Engineer: The target is a DUF507 domain-containing protein from Nitrospirota, and the sequence shown may be only one domain of it. The binder is a nanobody of 115 residues. Both chains are numbered sequentially, not by an antibody scheme.

Target sequence: MRLAKERVHHMAESVIARLHELGYLEVTGDRKALRDSLEQTMTEELAVEDRLNAEVRRMMQPYERQIEQGQVDYQKMFTMIKQKLVRERGIIL

Starting design: QVQLQESGGGLVQAGGSLRLSCAVSGISVRKAIMYWYRQAPGKQRELVAIIVDEDDTAYADSAKGRFTISRDNTKNTVYLQMDNLKPEDTAVYYCNAFYRDRLYWGQGTQVTVSS

Modelled complex:
């Protein structure tokens, strides 16, 4: 599931605030830069699954008619193909 | 150069069995996603079976329980075991591979099931 940009921004702020509150984090530099770096890292990690899902859909798109004609379970095919790529590439989801 | 060559088709009586083979060169069947399609006269091509790994297969409704897709990674070959064949299974059967964003097709093998 894709998260909106504003939600990722709020999550990054919340993580920094919580770590500081709990005493695990002391910010001695630019707090905005730390927040922006965390937000970008979180965005990149969440996008891994989105990019994978898009790739699987592209792989299936040229054959959607033939999948329908055979009445093959599209969701099962999607899941099988996705899991193969996860295993082969070492992706953590 | 990637090549897929189907074999094992022929004429068989209803209730009989056939095993189709797809010999693959130029790519590894283990790393590809392998498919069997068929096209009957006057009909659109349909997906029959897919294998992404030995335990990860899916089938068309008309093939479930009768057809089995498998592969032999050492021979770089994909199979379609077809049991309890029916006249409606009469079609040209095609092997297909998807590998690194490219699709490769075989030439097809004719299967004819007489009643």
């Amino acid at each position: 599931m894709r998260l909106a940009k504003e939600r990722v921004h709020h999550m990054a702020e919340s993580v920094i605030a919580r770590l500081h509150e709990l005493g695990y984090l002391e910010v001695t530099g630019d707090r905005k830069a730390l927040r922006d770096s965390l937000e970008q890292t979180m965005t990149e990690e969440l996008a891994v699954e989105d990019r994978l899902n898009a790739e699987v859909r592209r792989m299936m798109q040229p054959y959607e008619r033939q999948i329908e004609q055979g009445q093959v379970d599209y969701q099962k095919m999607f899941t099988m193909i996705k899991q193969k790529l996860v295993r082969e590439r070492g992706i953590i989801l | 150069q990637v090549q897929l060559q189907e074999s094992g088709g022929g004429l068989v009586q209803a209730g009989g069995s056939l095993r189709l083979s797809c010999a693959v060169s130029g790519i590894s069947v283990r790393k590809a996603i392998m498919y069997w399609y068929r096209q009957a006269p006057g009909k659109q091509r349909e997906l029959v079976a897919i294998i992404v790994d030995e335990d990860d297969t899916a089938y068309a409704d008309s093939a479930k329980g009768r057809f089995t897709i498998s592969r032999d990674n050492t021979k770089n070959t994909v199979y379609l075991q077809m049991d309890n064949l029916k006249p409606e299974d009469t079609a040209v059967y095609y092997c297909n591979a998807f590998y690194r964003d490219r699709l490769y097709w075989g030439q097809g093998t004719q299967v004819t099931v007489s009643s």

How does the starting design sit on the target?

Analyst: It lies mostly across helical surface on the target, from Met59 to Gly70 and from Lys76 to Glu88, with the loop residues Gln71 and Val72 between. The structures are computed, and so is the direction of every binding change; no experiment has confirmed either.

In the model, the binder's second CDR does much of the work. Val52 packs against target Met80, Ile81 and Lys84, Ala58 against Lys76 and Met80, and Ile50 against Met77. Asp53 and Asp56 form salt bridges with target Arg87. From the first CDR, Ile33 rests on Ile81 and Lys84, while the backbone of Arg30 hydrogen-bonds to Lys84. Framework residues Tyr37, Gln44, Arg45 and Leu47 cover the stretch around target Gln66 and Gln69. In the third CDR, Phe98 meets Met59 and Leu103 meets Tyr63. Two spots look awkward: binder Arg71 sits near target Lys84, and binder Asp101 near target Glu55, each pairing like charges.

Engineer: I'll call the best design so far the parent. Each trial edits it, and it changes only when a variant is predicted to do better. Trial 1 is Val52Ile, in the second CDR. What does it do to the binder's affinity for the target?

Analyst: Affinity is predicted to decrease, by a large margin, so the parent stays. Val52 packs on target Met80, Ile81 and Lys84, and its backbone hydrogen-bonds to Lys84. With isoleucine, the model gives no placement reliable enough to read. The side chain grows only slightly and stays apolar, so nothing visible explains so large a drop.

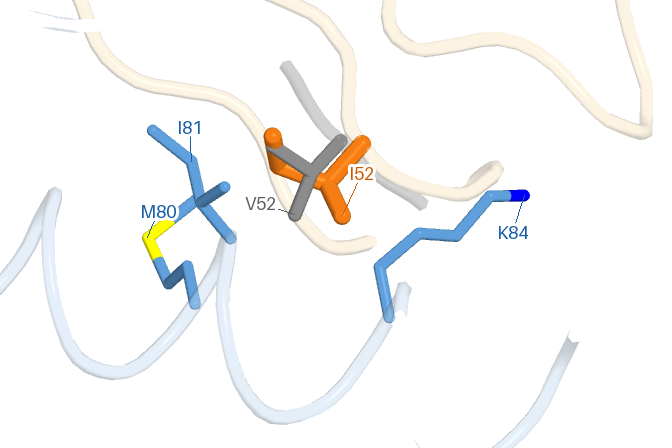
Close-up of Val52Ile with target residues Met80, Ile81 and Lys84 in blue, the old side chain in gray and the new one in orange. Only one of the repeated predictions is pictured each time, with dashes for its possible hydrogen bonds; a bond that most other predictions lack is treated as absent in the text.

Engineer: Trial 2 is Ile33Trp, in the first CDR. Is that variant an improvement over the parent for binding the target?

Analyst: No, it is a predicted step backward, and the parent is unchanged. Ile33 packs against target Ile81 and Lys84. The tryptophan has no dependable modelled position, so its contacts are unknown. One inference is that the much larger ring system doesn't fit where isoleucine did.

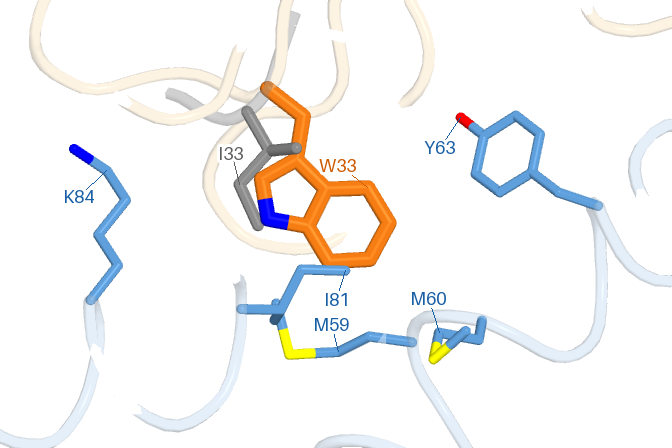
Close-up of Ile33Trp with target residues Met59, Met60, Tyr63, Ile81 and Lys84.

Engineer: Trial 3 pairs Val52Ile with Leu103Ala, which is in the third CDR. True or false: relative to the parent, the pair would favor binding to the target?

Analyst: False; it is predicted to disfavor binding, and the parent stays. Before the edits, Val52 holds Met80, Ile81 and Lys84, and Leu103 packs on target Tyr63. Neither new side chain is placed with confidence. Val52Ile also loses by itself, but this result can't say what Leu103Ala contributes.

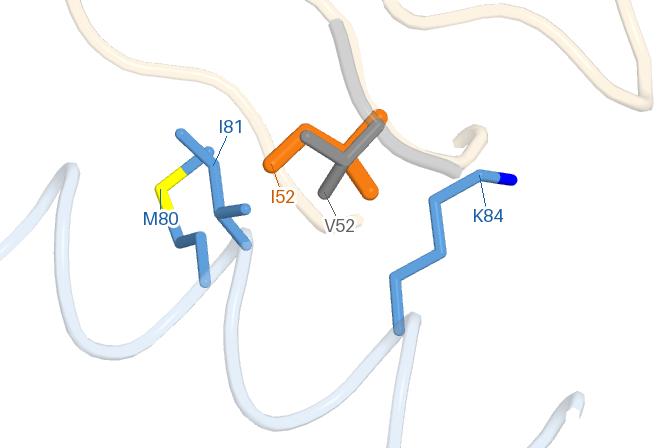
Close-up of Val52Ile in trial 3 with target residues Met80, Ile81 and Lys84.

Engineer: Trial 4 joins Val52Ile to Ala58Leu, both in the second CDR. With respect to the target, is this variant predicted to improve on the parent?

Analyst: No, it is a predicted step backward, and neither edit is kept. Ala58 is a small side chain against target Lys76 and Met80, close to where Val52 packs. Both replacements are larger and apolar, which ought to suit the methionines here, yet the model offers no trustworthy pose for either. The contacts therefore leave the loss unexplained.

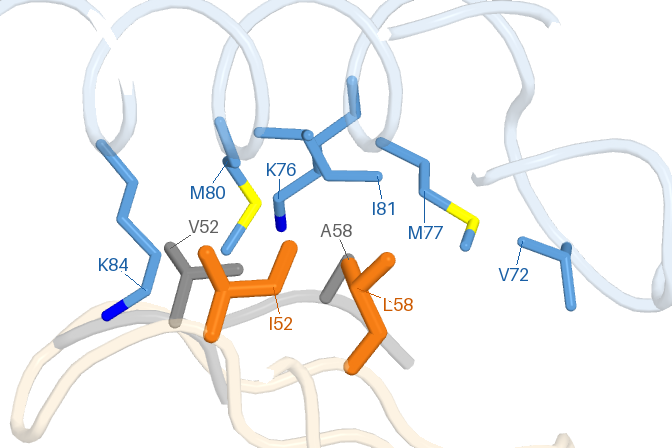
Close-up of Val52Ile and Ala58Leu with target residues Val72, Lys76, Met77, Met80, Ile81 and Lys84.

Engineer: Trial 5 is Leu103Ala alone. What is its effect on the affinity of the binder for the target?

Analyst: Affinity is predicted to increase, and by a large margin. Leu103Ala is carried forward, and this variant becomes the parent. The contacts point the other way: Leu103 packs on target Tyr63, while Ala103 only grazes it, and binder Tyr37 also loses its packing on Tyr63. Whatever drives the gain doesn't show at the interface.

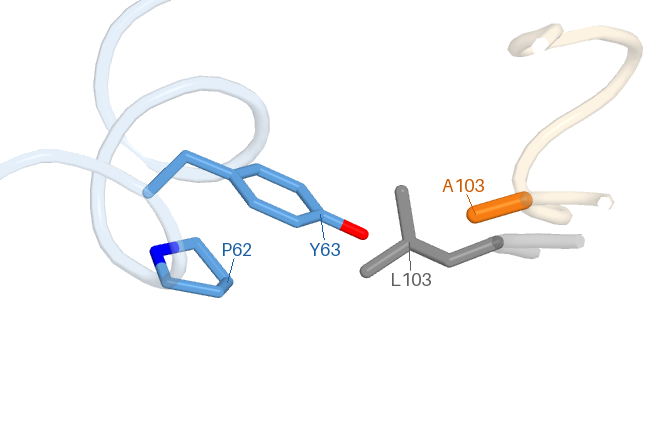
Close-up of Leu103Ala with target residues Pro62 and Tyr63.

Engineer: On that new parent, trial 6 is Arg102Glu, next door in the third CDR. Is it an improvement for binding the target?

Analyst: No, it is predicted to be on par, so the parent stays. Neither the arginine nor the glutamate makes a lasting contact with the target. That probably explains why even a full reversal of charge changes so little.

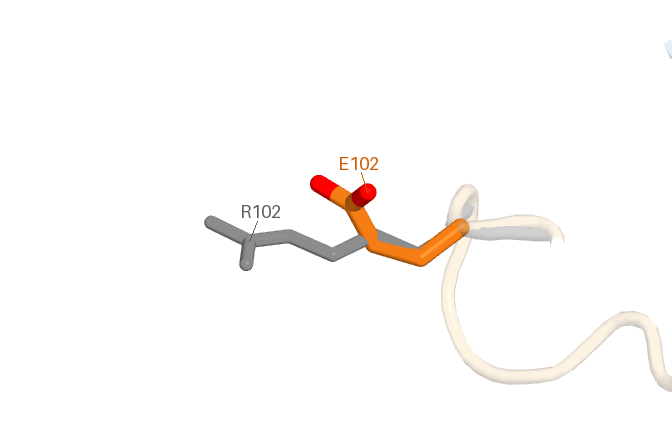
Close-up of Arg102Glu, where no target residue is close enough to be drawn.

Engineer: Trial 7 combines Ile33Glu and Asp56Glu. True or false: relative to the parent, they would favor binding to the target?

Analyst: False; they are predicted to disfavor it strongly, and the parent holds. Ile33 packs on target Ile81 and Lys84, while Asp56 touches Met80 and forms a salt bridge with Arg87. The new side chains have no reliable pose. Asp56Glu keeps its negative charge, whereas Ile33Glu puts a charge where an apolar side chain met Ile81. That second change is a plausible source of trouble, but the pair doesn't isolate it.

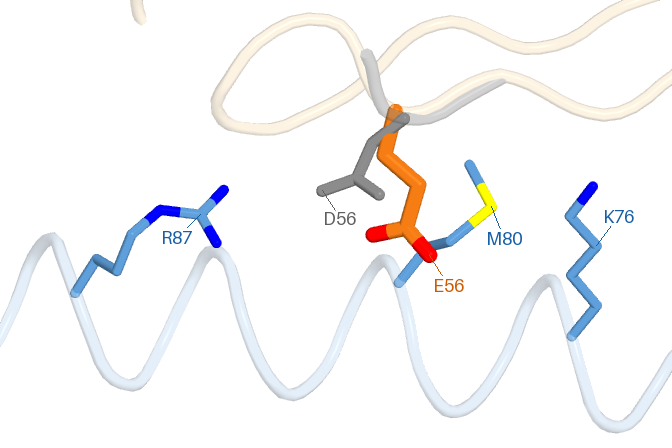
Close-up of Asp56Glu, with the variant laid onto the earlier design's pose, and target residues Lys76, Met80 and Arg87.

Engineer: Trial 8 is Lys31Arg with Asp53Asn. With respect to the target, is this variant predicted to be better than the parent?

Analyst: No, roughly equal, and the parent remains. Position 31 stays positive and has only slight contact with target Lys84 and Glu88 either way. Asp53 forms a salt bridge with Arg87; asparagine, being uncharged, can't, and merely brushes it. Binder Ile50 picks up packing on Met80, which may offset the loss, though two edits made together leave that open.

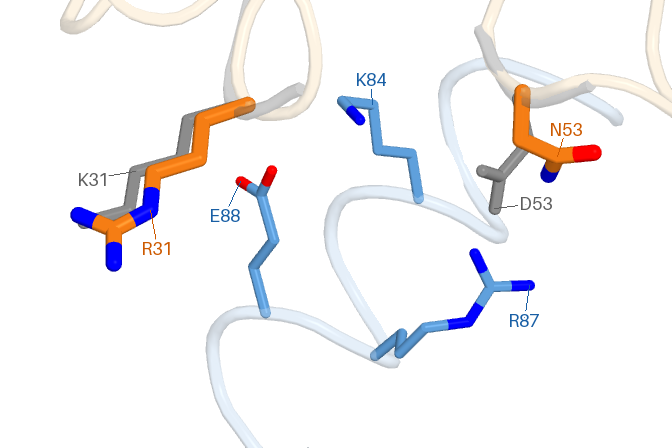
Close-up of Lys31Arg and Asp53Asn with target residues Lys84, Arg87 and Glu88.

Engineer: Trial 9 takes Arg30Ser in the first CDR together with Phe98Pro in the third. How does the pair affect the binder's affinity for the target?

Analyst: Affinity is predicted to decrease, and the parent stays. Position 30 hydrogen-bonds to target Lys84 through its backbone, and the serine keeps that bond. Phe98 packs on target Met59; Pro98 loses this and only skims Tyr63. Binder Asp101 also moves out of range of the like-charged Glu55, which should help if anything. The contacts don't settle which edit is to blame.

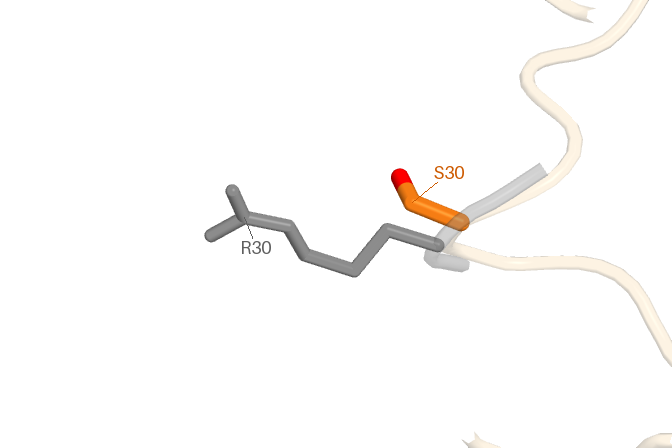
Close-up of Arg30Ser, where no target residue is close enough to be drawn.

Engineer: Trial 10 is Tyr35Trp, in the first CDR. Is it an improvement over the parent for binding the target?

Analyst: No, it is a predicted step backward, and tyrosine stays in the parent. Tyr35 has only light contact with target Met77 and Ile81. Trp35 packs properly on Met77 but no longer reaches Ile81. Better packing at one methionine evidently isn't enough; the bulkier ring may cost something elsewhere, though the contacts don't show where.

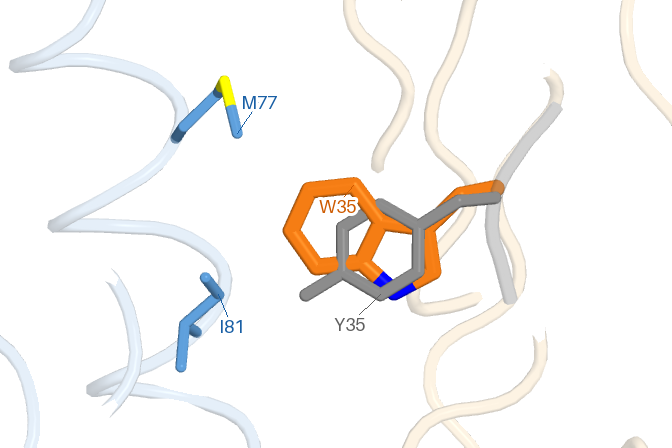
Close-up of Tyr35Trp with target residues Met77 and Ile81.

Engineer: Trial 11 is Ala32Ile, also in the first CDR. True or false: relative to the parent, it would favor binding to the target?

Analyst: False; it is predicted to disfavor binding, and Ala32 is retained. Alanine and isoleucine both make only marginal contact with target Lys84. The added apolar bulk gains nothing visible beside that charged residue, but the contacts don't explain why it should do harm.

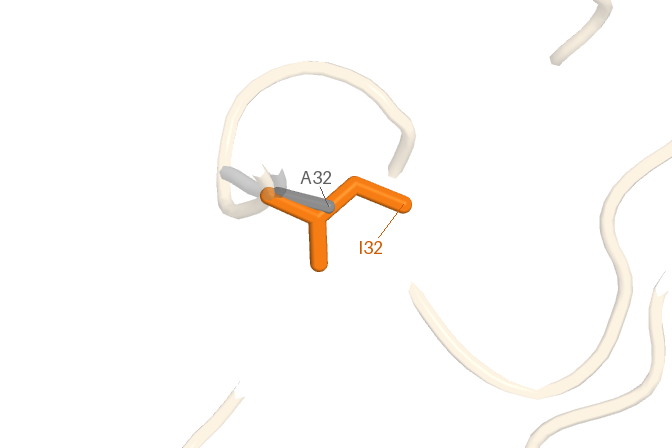
Close-up of Ala32Ile, where no target residue is close enough to be drawn.

Engineer: Trial 12 puts Ile50Tyr and Ala58Trp into the second CDR. With respect to the target, is this predicted to improve on the parent?

Analyst: No, it is a large predicted step backward, and the parent is kept. In this parent, Ile50 packs on target Met77 and Ile81, and Ala58 on Lys76 and Met80. The model can't place the new aromatics convincingly. Both are much bulkier than what they replace, so crowding is a reasonable inference, with no way to divide the blame.

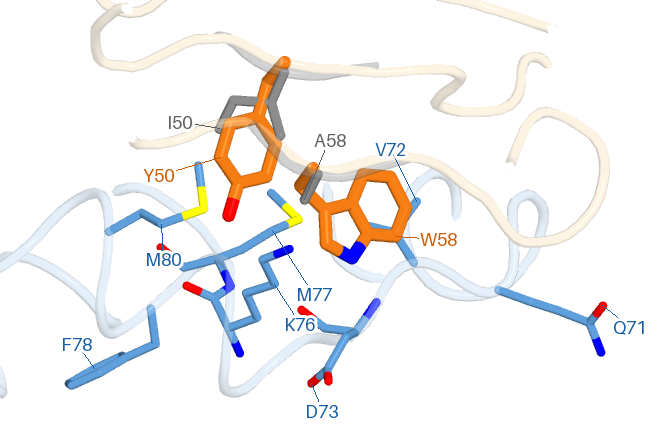
Close-up of Ile50Tyr and Ala58Trp, with the variant laid onto the earlier design's pose, and target residues Gln71, Val72, Asp73, Lys76, Met77, Phe78 and Met80.

Engineer: Trial 13 is Phe98Ala, in the third CDR. What happens to the affinity of the binder for the target?

Analyst: No discernible effect on affinity is predicted, and the parent stays. Phe98 packs on target Met59, and alanine, far smaller and without a ring, makes no lasting contact. The likely reading is that this aromatic contact adds little to the predicted binding.

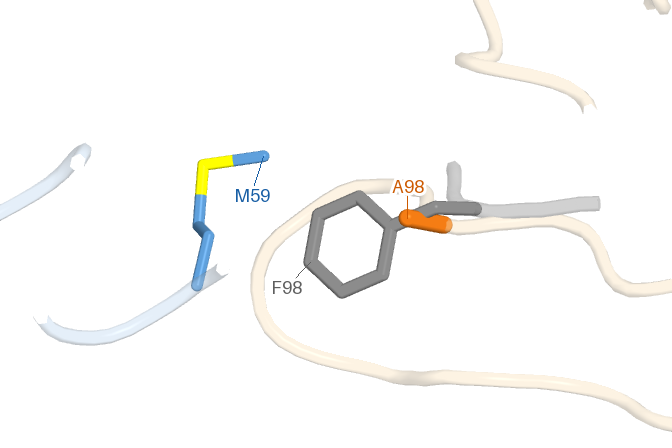
Close-up of Phe98Ala with target residue Met59.

Engineer: Trial 14 returns to position 32 with Ala32Leu. Is that an improvement over the parent for binding the target?

Analyst: No, it is a predicted step backward, so alanine stays. As with isoleucine, the leucine barely meets target Lys84. Binder Asp101 also moves away from the like-charged Glu55, which should ease binding, so the contacts don't account for the loss. Two larger apolar side chains have now fared badly here, which suggests that the position prefers a small one.

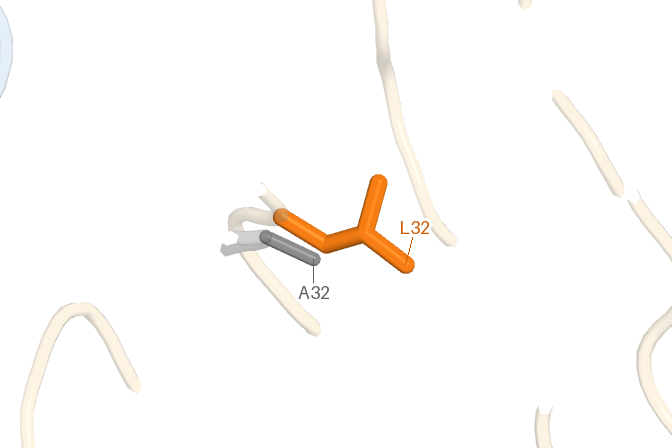
Close-up of Ala32Leu, where no target residue is close enough to be drawn.

Engineer: Trial 15 combines Ala32Ile with Phe98Pro. True or false: relative to the parent, the pair would favor binding to the target?

Analyst: False; it is predicted to disfavor binding, and the parent is unchanged. Ile32 still only grazes target Lys84. Position 98 trades its packing on Met59 for packing on Tyr63. Elsewhere, binder Leu47 gains Gln66, Gln44 loses its packing on Gln69, and Asp101 leaves the neighborhood of Glu55. Ala32Ile is unfavorable alone, which fits the result, but the share due to proline remains unknown.

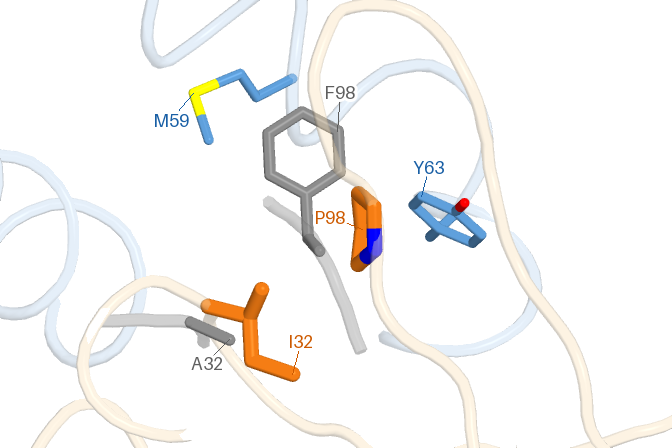
Close-up of Phe98Pro and Ala32Ile with target residues Met59 and Tyr63.

Engineer: Trial 16 is Ala58Val, in the second CDR. With respect to the target, is it predicted to be an improvement on the parent?

Analyst: No, it is a large predicted step backward, and Ala58 stays. Alanine packs on target Lys76 and Met80, while the valine has no pose worth interpreting. Valine is apolar and only modestly larger, so simple chemistry doesn't account for a drop of this size.

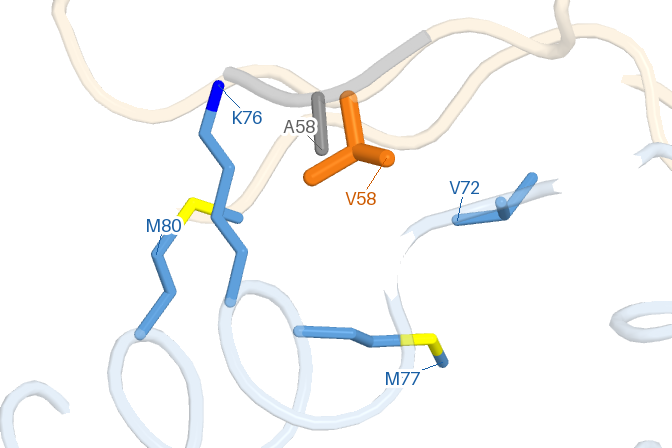
Close-up of Ala58Val with target residues Val72, Lys76, Met77 and Met80.

Engineer: Trial 17 is Arg30Asn with Tyr59Phe. How do they change the affinity of the binder for the target?

Analyst: No discernible effect is predicted, and the parent stays. Asn30 keeps the backbone hydrogen bond to target Lys84. Tyr59 lightly touches Gln71 and Val72, and Phe59 keeps only the touch on Val72. Ile50 gains packing on Met80. Little of substance is lost, which fits a level result.

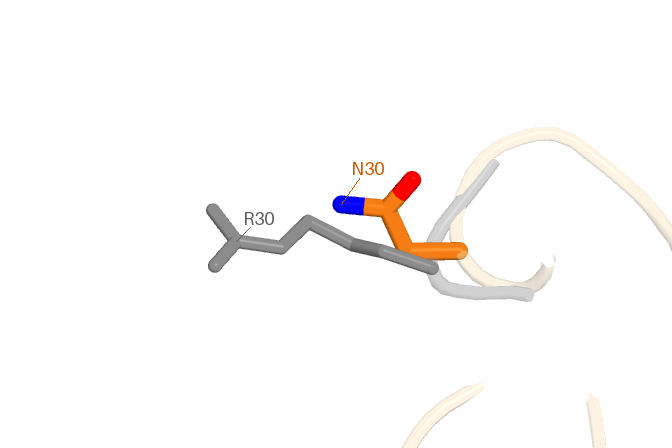
Close-up of Arg30Asn, where no target residue is close enough to be drawn.

Engineer: Trial 18 tries Val52Ile with Ala58Leu again, now on the parent that carries Ala103. Is this variant an improvement for binding the target?

Analyst: Yes, a plain improvement is predicted, and both edits are carried forward in a new parent. In the old parent, Val52 packs on target Met80 and Lys84; Ile52 covers Met77, Met80, Ile81 and Lys84 and keeps the backbone hydrogen bond to Lys84. Leu58 holds Lys76 and Met80 and adds Val72 and Met77. Binder Tyr35 now packs on Tyr63 and Met77, and Tyr37 on Tyr63. In exchange, Ile33 loses Lys84, Gln44 loses its packing on Gln69, and Arg45 loses Gln66. Larger apolar side chains among methionines are a likely reason for the gain, but the pair doesn't show which edit matters more.

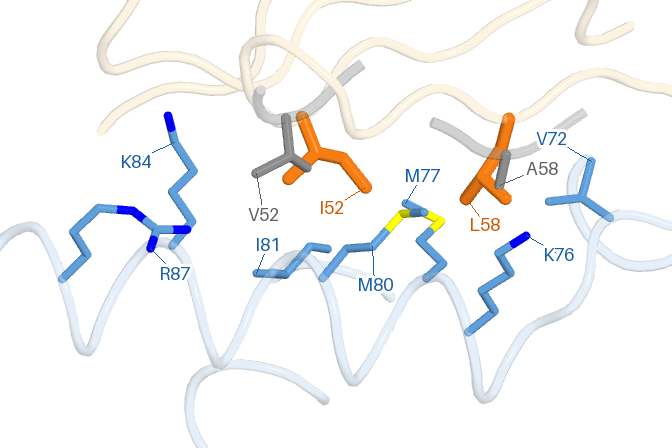
Close-up of Val52Ile and Ala58Leu in trial 18 with target residues Val72, Lys76, Met77, Met80, Ile81, Lys84 and Arg87.

Engineer: Which design is the overall best, and what does it contain?

Analyst: It is the variant from trial 18, with Leu103Ala, Val52Ile and Ala58Leu. It is predicted to bind far better than the starting design, and the model is moderately confident of its interface.

Final design: QVQLQESGGGLVQAGGSLRLSCAVSGISVRKAIMYWYRQAPGKQRELVAIIIDEDDTLYADSAKGRFTISRDNTKNTVYLQMDNLKPEDTAVYYCNAFYRDRAYWGQGTQVTVSS

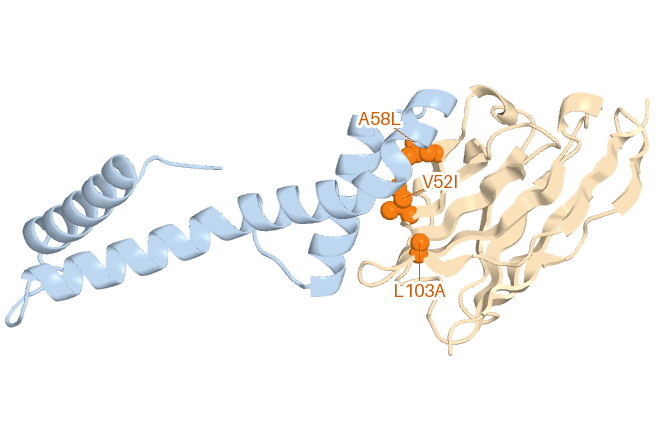
The whole final complex, with the target in pale blue, the binder in pale orange, and the side chains that differ from the start as orange spheres.

Engineer: What does this target want from a binder?

Analyst: The predictions favor an apolar patch in the second CDR facing target Val72, Met77, Met80 and Ile81. Ile50, Ile52 and Leu58 supply it in the final design. Context matters, though: Val52Ile and Ala58Leu lose together while Leu103 is present and win together once it is alanine. Val52Ile alone loses on the starting design, and Ala58Val loses badly even with Ala103. The two edits are therefore best treated as a set that goes with Ala103.

Engineer: And around that patch?

Analyst: The first CDR favors restraint. Ala32 does better than isoleucine or leucine, Tyr35 better than tryptophan, and Ile33 better than tryptophan. A glutamate at 33 appears only in a pair that fares badly. Tyr35 and Tyr37 offer aromatic surface to target Tyr63. At position 30 the backbone meets Lys84, so the side chain seems open to change: asparagine is tolerated in a neutral pair, while serine appears only in a losing one.

Engineer: What about charge, and what should be avoided?

Analyst: An acidic residue at 53 suits target Arg87, though asparagine costs nothing visible when paired with Lys31Arg, so that salt bridge may not be decisive. Binder Arg71 still sits near the like-charged Lys84, an untested weak point. In the third CDR, alanine is favored at 103, Phe98 can become alanine without predicted cost, and position 102 seems indifferent to charge. The predictions warn most clearly against extra bulk at position 32 and against valine at 58. Large aromatics at 50 and 58 together also look poor, as do both pairs containing Phe98Pro, though neither case isolates a single culprit.